Q: The target is the Caenorhabditis elegans GTPase-activating protein rrc-1: LELTDLYMRTGKKVPVIVEKCCASIEDQGIVTGIYRQCGIQSNIQRLRAKFDSGAEPDLHEFGQRDIYSVSSLLKQYFRQLPNPLFTYQAYPKLIEAFEKEDSLSEKVESLRFSLETMPEAHYRTAKFLMEHLTRLCKSKSLTDMTSKNLAIVWSPNLFRPPPTLNGADTHLLSGLNVHTAICDFFIENSESLF

The starting antibody Fv, numbered sequentially along each chain, is: VH: QVQLVQSGSELKKPGASVKVSCKASGYTFTDYYMNWVRQAPGQGLEWMGEIDTNTGKPNYADDFTGRFVFSLDTSVSTAYLQISSLKAEDTAVYYCARDDFYDLGYYFDYWGQGTLVTVSS VL: DIVMTQSPDSLAVSLGERATINCKSSQSVLYESNNKNYLAWYQQKPGQPPKLLIYWASTRESGVPDRFSGSGSGTDFTLTISSLQAEDVAVYYCQQRYNWPTFGQGTKLEIK

Backbone model:
């Protein structure tokens, strides 16, 4: 289900699954390797099925026993969006703005402008997720997860090049490292960008 | 006191259908997954799949994704296993067994007494 | 699928003596994130459904006598009955829950 469609059905700009998983991680997920360590696939599938059915499982109770399945579920949710979080439509502009050789302030302004072109549900959910990851970085001494480490595990779930750009723009994008780099930049600069 | 009481034994011909019931009591039915486990005569235990009693969504083991259907009637705290197009190799004891979603598992703390389904011509 | 292999297929043990049943998984069932082995043991007496004895490899279920103990980690697990009693005649199954459940083939325990 696309984020815009979910927003239209529920009136919520940030999906319940995203809100609940982020809250659970900030409550119980300040643990070694959060988002890097994988959960148990059957637990993830059971938890996903409950959210997909409209049930709201108690993530405080669940997370006491398997927080890594909560974090894996959240990554999977974003990976499976039909239009990725940062959208196919904004993707070329975001990459172009990031790779342009500008001052930091010019780069932030250009990225902010491009982010604001996204549909409301995408913008608000991106803001919510990036601020969550920024807050999580404050606990890197406990989690062993720096902004760069988070970007490595998160970027594959957040960015997909549009199908019409794959052939030609693969040469322009310098491979998968740019996704990690832009994700790291978003995590480090979320206050300025959103 | 937790109990899972299954329906009685069945004698069926090949090609028929059977519906086994599993009635739960002594706990909140919708708080636990219900699982189905098969045991052919003289053989071991084989997990067939589960049903989420809260959502009604089944999840079948790969070998059971056809003629086997799990269902519920939550108004009477009962889970059902239906087997269609019965074959001789379906002759087995069928167990229901519960597990707690929040104990994160597939350890089955309570089992039904089993229902023997015999398929012979 | 994670294949669970038990040994022996059957054994006979004298009353009061130690019985040992082994279970080997084709993959580790240790969840390193919480350091738990997702392995259970069941007892099935003749004509009865299985009964849970041990979960998380070594934790006894409530009401299970002290003579039953589980040990092991990763891929190799053991169920031990320290002093066999007549009522322990049963088939014993291991079961992993690291992924979708699978059972060992069973070990038949008899009094000699």
């Amino acid at each position: 289900l696309e984020l815009t469609d979910l927003y239209m059905r529920t009136g919520k700009k940030v999906p319940v699954i995203v809100e609940k998983c982020c809250a659970s991680i900030e409550d119980q997920g300040i643990v070694t390797g959060i988002y890097r360590q994988c959960g148990i696939q059957s637990n993830i599938q059971r938890l996903r099925a409950k959210f997909d059915s409209g049930a709201e499982p108690d993530l405080h109770e669940f997370g006491q026993r398997d927080i890594y399945s909560v974090s894996s579920l959240l990554k999977q949710y974003f990976r499976q969006l039909p239009n990725p979080l940062f959208t196919y439509q904004a993707y070329p502009k975001l990459i172009e703005a990031f790779e342009k050789e500008d001052s930091l302030s010019e780069k932030v302004e250009s990225l902010r402008f491009s982010l604001e072109t996204m549909p409301e549900a995408h913008y608000r959910t991106a803001k919510f997720l990036m601020e969550h990851l920024t807050r999580l970085c404050k606990s890197k001494s406990l989690t062993d997860m720096t902004s760069k480490n988070l970007a490595i595990v998160w970027s594959p779930n957040l960015f997909r090049p549009p199908p019409t750009l794959n052939g030609a723009d693969t040469h322009l994008l310098s491979g998968l490292n740019v996704h990690t780099a832009i994700c790291d930049f978003f995590i480090e600069n979320s206050e300025s960008l959103f | 006191q937790v109990q899972l009481v299954q329906s009685g034994s069945e004698l069926k011909k090949p090609g028929a259908s059977v519906k086994v019931s599993c009635k739960a009591s002594g706990y909140t039915f919708t708080d636990y997954y219900m699982n189905w486990v098969r045991q052919a005569p003289g053989q071991g235990l084989e997990w067939m799949g589960e049903i989420d009693t809260n959502t009604g969504k089944p999840n079948y083991a790969d070998d059971f994704t056809g003629r086997f259907v799990f269902s519920l009637d939550t108004s009477v705290s009962t889970a059902y296993l239906q087997i269609s197009s019965l074959k001789a190799e379906d002759t087995a004891v069928y167990y229901c067994a519960r597990d707690d979603f929040y104990d994160l598992g597939y350890y089955f703390d309570y089992w039904g007494q089993g229902t023997l389904v015999t398929v012979s011509s | 699928d994670i294949v669970m292999t038990q040994s022996p297929d059957s054994l006979a043990v004298s009353l009061g003596e130690r019985a040992t049943i082994n279970c080997k998984s084709s993959q580790s069932v240790l969840y390193e994130s919480n350091n738990k082995n997702y392995l259970a043991w069941y007892q099935q007496k003749p004509g009865q459904p299985p009964k849970l004895l041990i979960y998380w490899a070594s934790t006894r279920e409530s009401g299970v006598p002290d003579r039953f103990s589980g040990s092991g980690s990763g891929t190799d697990f053991t169920l031990t009955i320290s002093s066999l009693q007549a009522e322990d005649v049963a088939v014993y199954y291991c079961q992993q829950r690291y992924n979708w459940p699978t059972f060992g083939q069973g070990t038949k325990l008899e009094i000699k």

A: All structures and binding outcomes here are computed predictions, and none is measured.

Q: What happens in the first round, with VH Asp100 to Thr and VL Arg97 to Tyr?

A: The design ranks far lower, so the starting sequence remains the current lead. Beforehand, VH Asp100 has no stable target contact and VL Arg97 only grazes target Ser42. The variant cannot be placed reliably on the target, so contacts offer no explanation.

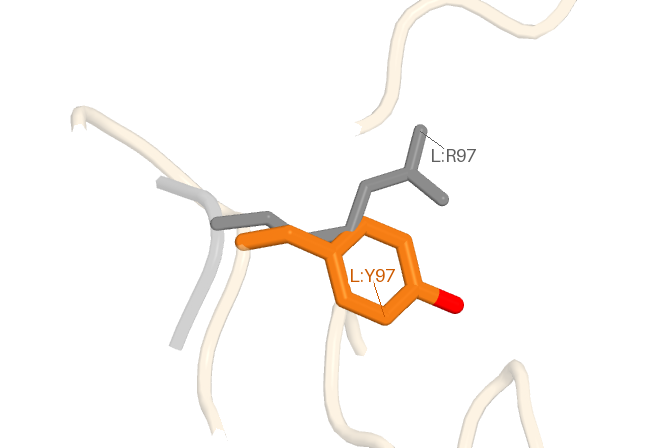
VL Arg97 to Tyr, with the old side chain gray and the new one orange; target residues, blue in other close-ups, are too distant to appear. In every panel, a dashed line is a polar contact in that particular model; the text counts only contacts that most of the models share.

Q: What about VH Phe101 to Met, Tyr102 to Asn and Tyr106 to Glu, with VL Tyr31 to Glu?

A: These are predicted to impair binding severely and are dropped. VH Phe101 and Tyr102 together cover target Arg46, Leu47, Lys50, Asp58, Glu61 and Phe62, whereas their replacements hardly reach the surface. VL Glu31 puts a negative charge beside target Asp66, where tyrosine made a hydrogen bond. VH Glu106 gains a salt bridge to target Arg46, but the pose shifts. Lost aromatic packing and charge repulsion may both contribute.

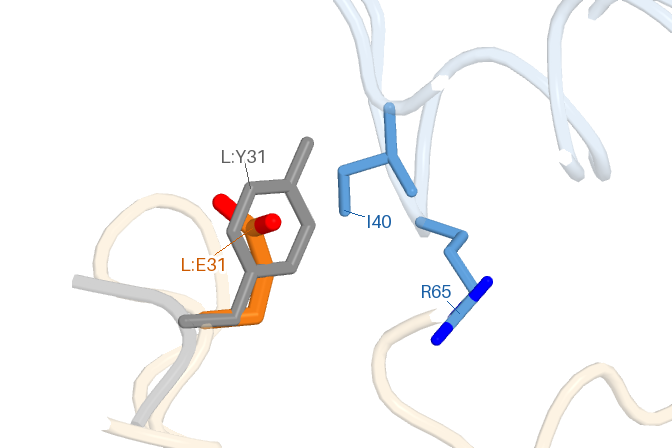
VL Tyr31 to Glu near target Ile40 and Arg65, with the old binder overlaid on the new pose.

Q: And VH Asn54 to Asp, with VL Glu32 to Ser, Arg97 to Tyr and Pro101 to Leu?

A: This set ranks higher and becomes the current lead. VH Asp54 turns a glancing contact with target Lys50 into a salt bridge. None of the new VL residues steadily touches the target, though the backbone of neighbouring VL Trp100 gains a hydrogen bond to target Ser42. No single substitution can take the credit.

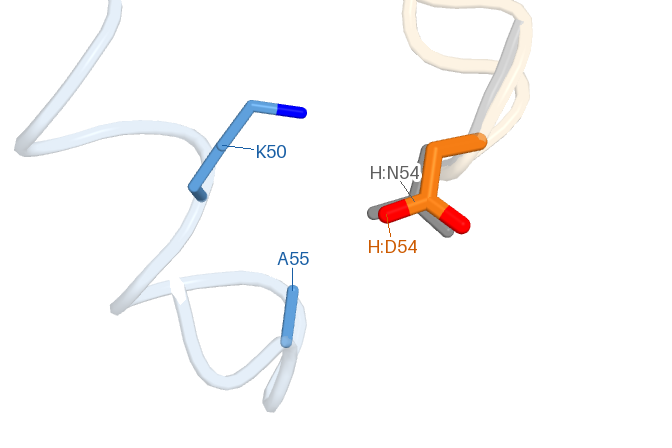
VH Asn54 to Asp beside target Lys50 and Ala55.

Q: How does VH Asp54 to Asn fare with VL Tyr97 to Trp and Leu101 to Ile?

A: It probably ranks lower, and the current lead stays. The salt bridge from VH Asp54 to target Lys50 disappears, and VL Trp100 loses its hydrogen bonds to target Ser42 and Gln45. In return, VL Trp97 merely brushes that serine.

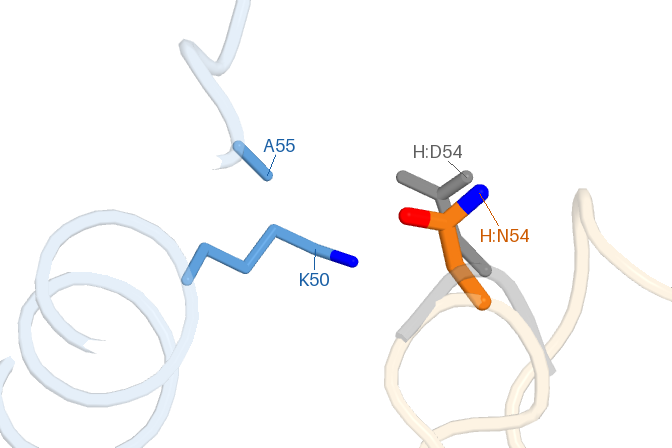
VH Asp54 to Asn beside target Lys50 and Ala55.

Q: Suppose VH Asp54 to Asn comes with VH Thr53 to Pro?

A: Predicted binding is about unchanged, and the pair is not kept. VH Pro53, like the threonine, makes no lasting target contact. Salt bridges from VH Asp54 to target Lys50 and VH Asp103 to target Arg65 go, perhaps offset by new hydrogen bonds from VL Ser32 to target Gln37 and VL Asn34 to the target Arg65 backbone.

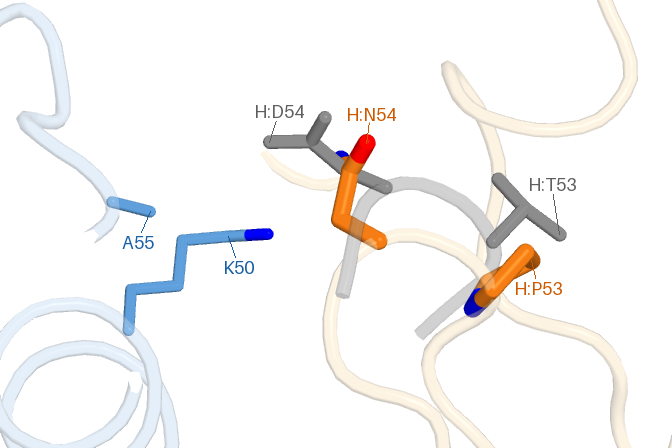
VH Asp54 to Asn and Thr53 to Pro, with target Lys50 and Ala55.

Q: What does VH Thr53 to Pro do alongside VL Leu101 to Ile?

A: The pair is predicted to improve binding and joins the current lead. Neither position steadily contacts the target before or after, and VH Asp103 loses its salt bridge to target Arg65, so contacts do not explain the gain. Proline and branched isoleucine both restrict the backbone and might favor useful loop shapes.

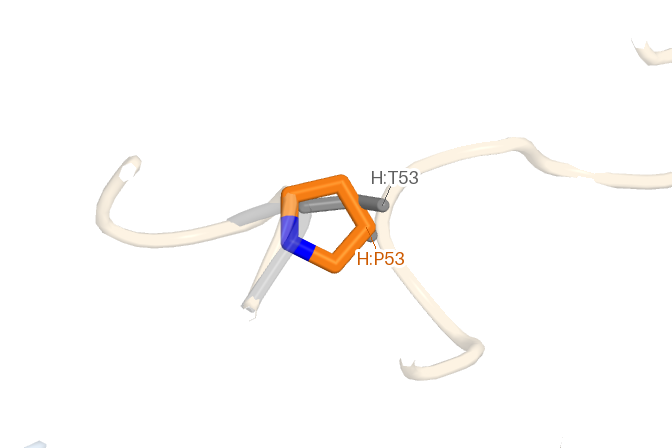
VH Thr53 to Pro, with no target residue near enough to show.

Q: And VL Ser33 to Pro alone?

A: It ranks about level, leaving the current lead in place. The serine hydrogen-bonds to target Gln37 and rests against target Tyr68. Proline lacks the hydroxyl but lies against both, apparently an even trade.

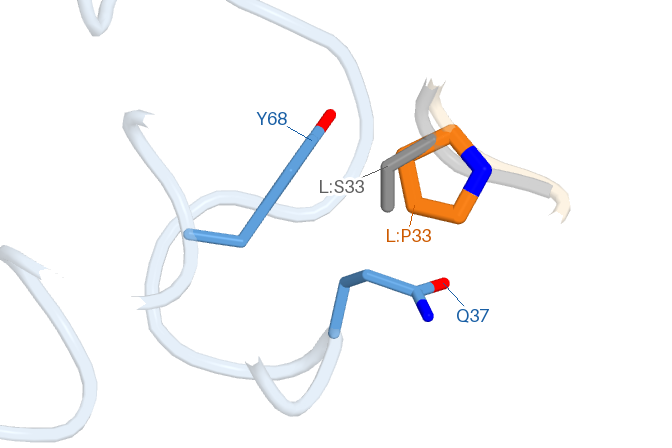
VL Ser33 to Pro beside target Gln37 and Tyr68.

Q: What comes of VH Pro53 to Thr and Asp54 to Asn, with VL Asn34 to His?

A: This round ranks slightly lower and is set aside. Where the asparagine only skims target Arg65, VL His34 hydrogen-bonds to its backbone and leans on target Tyr68. Losing VH Pro53 and the VH Asp54 salt bridge to target Lys50 may outweigh those additions.

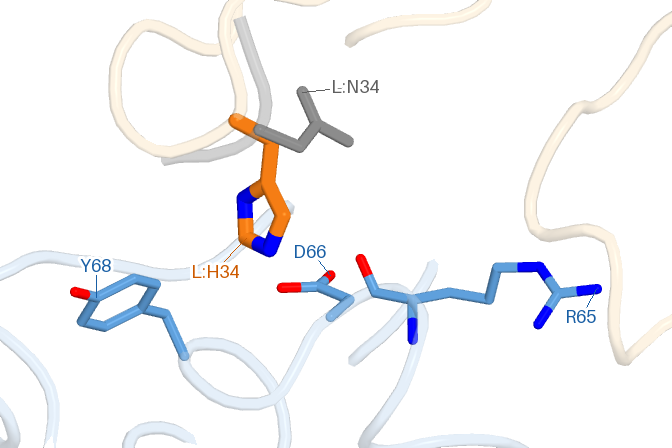
VL Asn34 to His with target Arg65, Asp66 and Tyr68.

Q: How about VH Pro53 to Thr and Tyr106 to Trp, with VL Ile101 to Leu?

A: They are predicted to impair binding, so none is kept. In the current lead, VH Tyr106 hydrogen-bonds to the target Ser42 and Asn43 backbone and to that asparagine's side chain. Tryptophan retains packing against target Ser42 and Arg46 but loses those bonds, and VL Trp100 loses its own to target Ser42 and Gln45, despite gains elsewhere. The other two substitutions undo an earlier improvement, so tryptophan cannot be blamed alone.

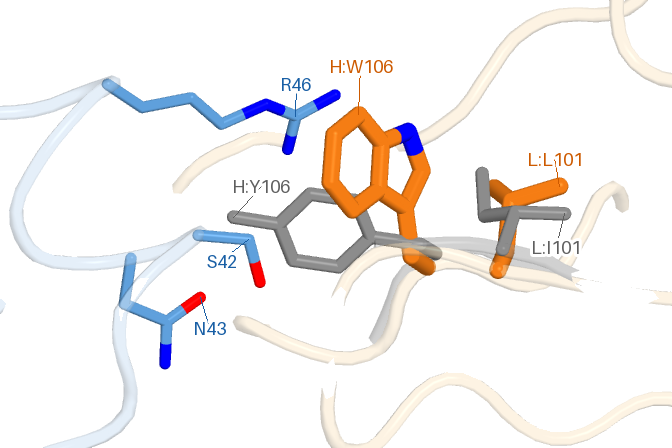
VH Tyr106 to Trp and VL Ile101 to Leu, with target Ser42, Asn43 and Arg46.

Q: What is the effect of VL Ser33 to Trp?

A: The ranking hardly moves, and the current lead stands. Tryptophan gives up the hydrogen bond to target Gln37, spreads over target Val31 and Arg65 through Tyr68, and bonds to that arginine's backbone. VH Asp103 also regains its salt bridge. A larger contact area need not mean better predicted binding.

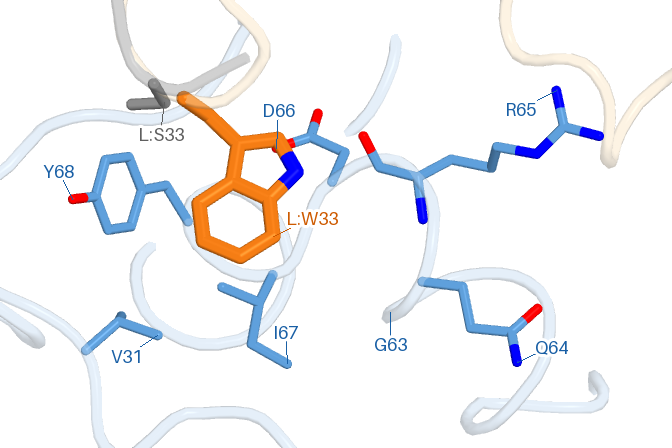
VL Ser33 to Trp with target Val31 and Gly63 through Tyr68.

Q: And VL Ser32 to Glu together with VL Ser33 to Pro?

A: Binding is predicted to improve slightly, making this the current lead. VL Pro33 again swaps the hydrogen bond to target Gln37 for packing, while VL Glu32 loses the serine's faint touch on that residue. Since proline alone is neutral, the gain seems to need the glutamate, though no direct contact shows why.

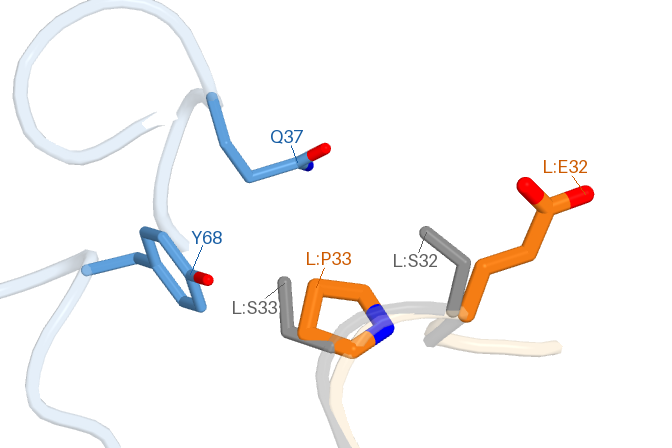
VL Ser33 to Pro and Ser32 to Glu, with target Gln37 and Tyr68.

Q: What does VH Asp54 to Val do?

A: It ranks about the same and is not adopted. Valine cannot form the salt bridge and scarcely reaches target Lys50. That bridge therefore looks dispensable here, perhaps because VH Asp52 also pairs with the lysine.

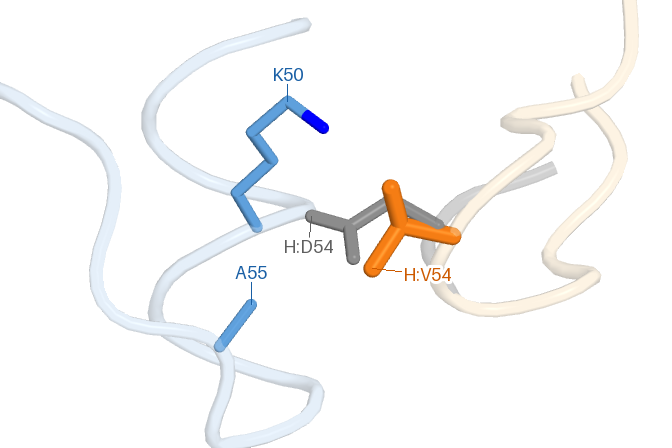
VH Asp54 to Val beside target Lys50 and Ala55.

Q: What about VH Pro53 to Thr and Asp54 to Asn, with VL Pro33 to Ser?

A: The variant ranks slightly lower, so the current lead holds. VL Ser33 recovers its hydrogen bond to target Gln37, but VH Asn54 lacks the salt bridge to target Lys50 and VH Leu104 loses contact with target Asn43. The same VH reversions accompany an earlier small decline, which suggests that they contribute.

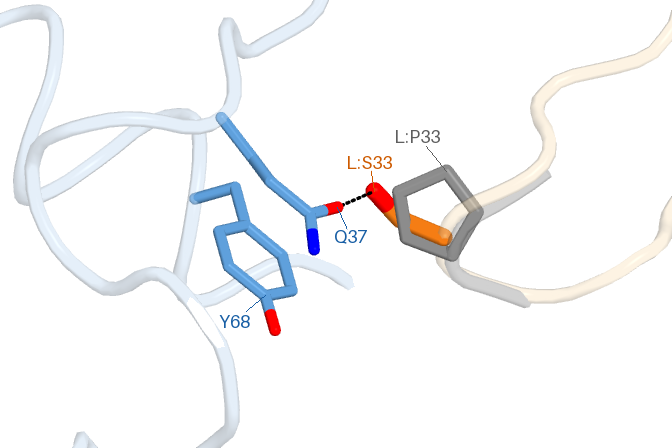
VL Pro33 to Ser beside target Gln37 and Tyr68.

Q: How do VH Tyr33 to Trp and Phe101 to Glu fare with VL Asn34 to Asp?

A: They rank far lower and are discarded. VH Glu101 forms a salt bridge with target Lys50 but gives up the ring's packing against target Arg46, Lys50 and Phe62. Neighbouring VH Tyr102 loses its hold on target Asp58 and Phe62. VH Trp33 keeps contact with target Arg46 but not Lys50, and VL Asp34 loses a marginal contact with target Arg65. A charge pair seems a poor replacement for aromatic packing, although that substitution is not isolated.

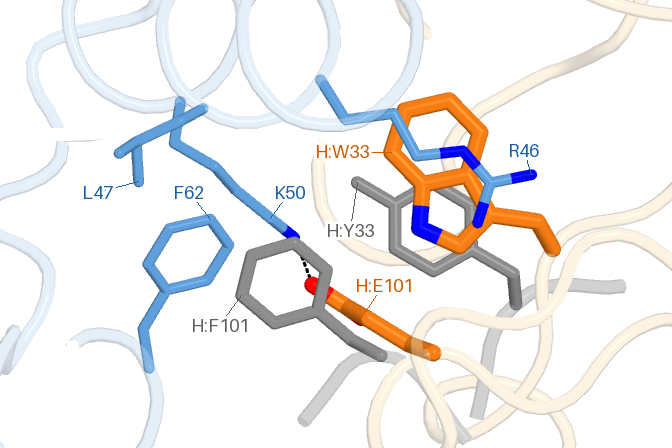
VH Phe101 to Glu and Tyr33 to Trp, with target Arg46, Leu47, Lys50 and Phe62.

Q: Which design ranks highest overall?

A: The current lead, which ranks far above the start and has a confidently predicted interface. It carries VH Thr53 to Pro and Asn54 to Asp, plus VL Ser33 to Pro, Arg97 to Tyr and Pro101 to Ile. Its sequence is: VH: QVQLVQSGSELKKPGASVKVSCKASGYTFTDYYMNWVRQAPGQGLEWMGEIDPDTGKPNYADDFTGRFVFSLDTSVSTAYLQISSLKAEDTAVYYCARDDFYDLGYYFDYWGQGTLVTVSS VL: DIVMTQSPDSLAVSLGERATINCKSSQSVLYEPNNKNYLAWYQQKPGQPPKLLIYWASTRESGVPDRFSGSGSGTDFTLTISSLQAEDVAVYYCQQYYNWITFGQGTKLEIK

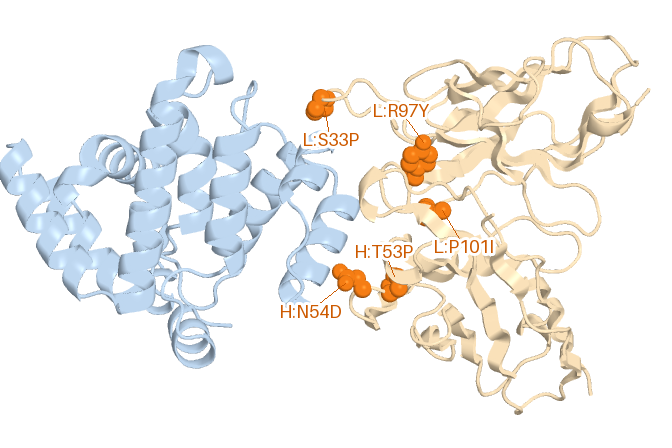
The whole final complex, with the target pale blue, the binder pale orange and side chains that differ from the start as orange spheres.

Q: What does this target want from a binder?

A: The predictions favor acidic side chains around an aromatic core. VH Glu50 and Asp99 pair with target Arg46, while VH Asp52 and the more replaceable Asp54 pair with target Lys50. VH Tyr33 and Phe101 lie against those long basic side chains, and VH Phe101, Tyr102 and Leu104 gather around target Phe62.

Aromatics that can hydrogen-bond extend the interface: VH Tyr106 to target Ser42 and Asn43, VL Trp100 to target Ser42 and Gln45, and VL Tyr31 to target Asp66. Away from direct contact, VH Pro53 and VL Ile101 are favored together, while VL position 33 accepts serine, proline or tryptophan.

On the evidence of combined substitutions, the predictions argue against removing the rings at VH Phe101 and Tyr102, losing the hydrogen bonds of VH Tyr106, or placing a negative charge beside target Asp66.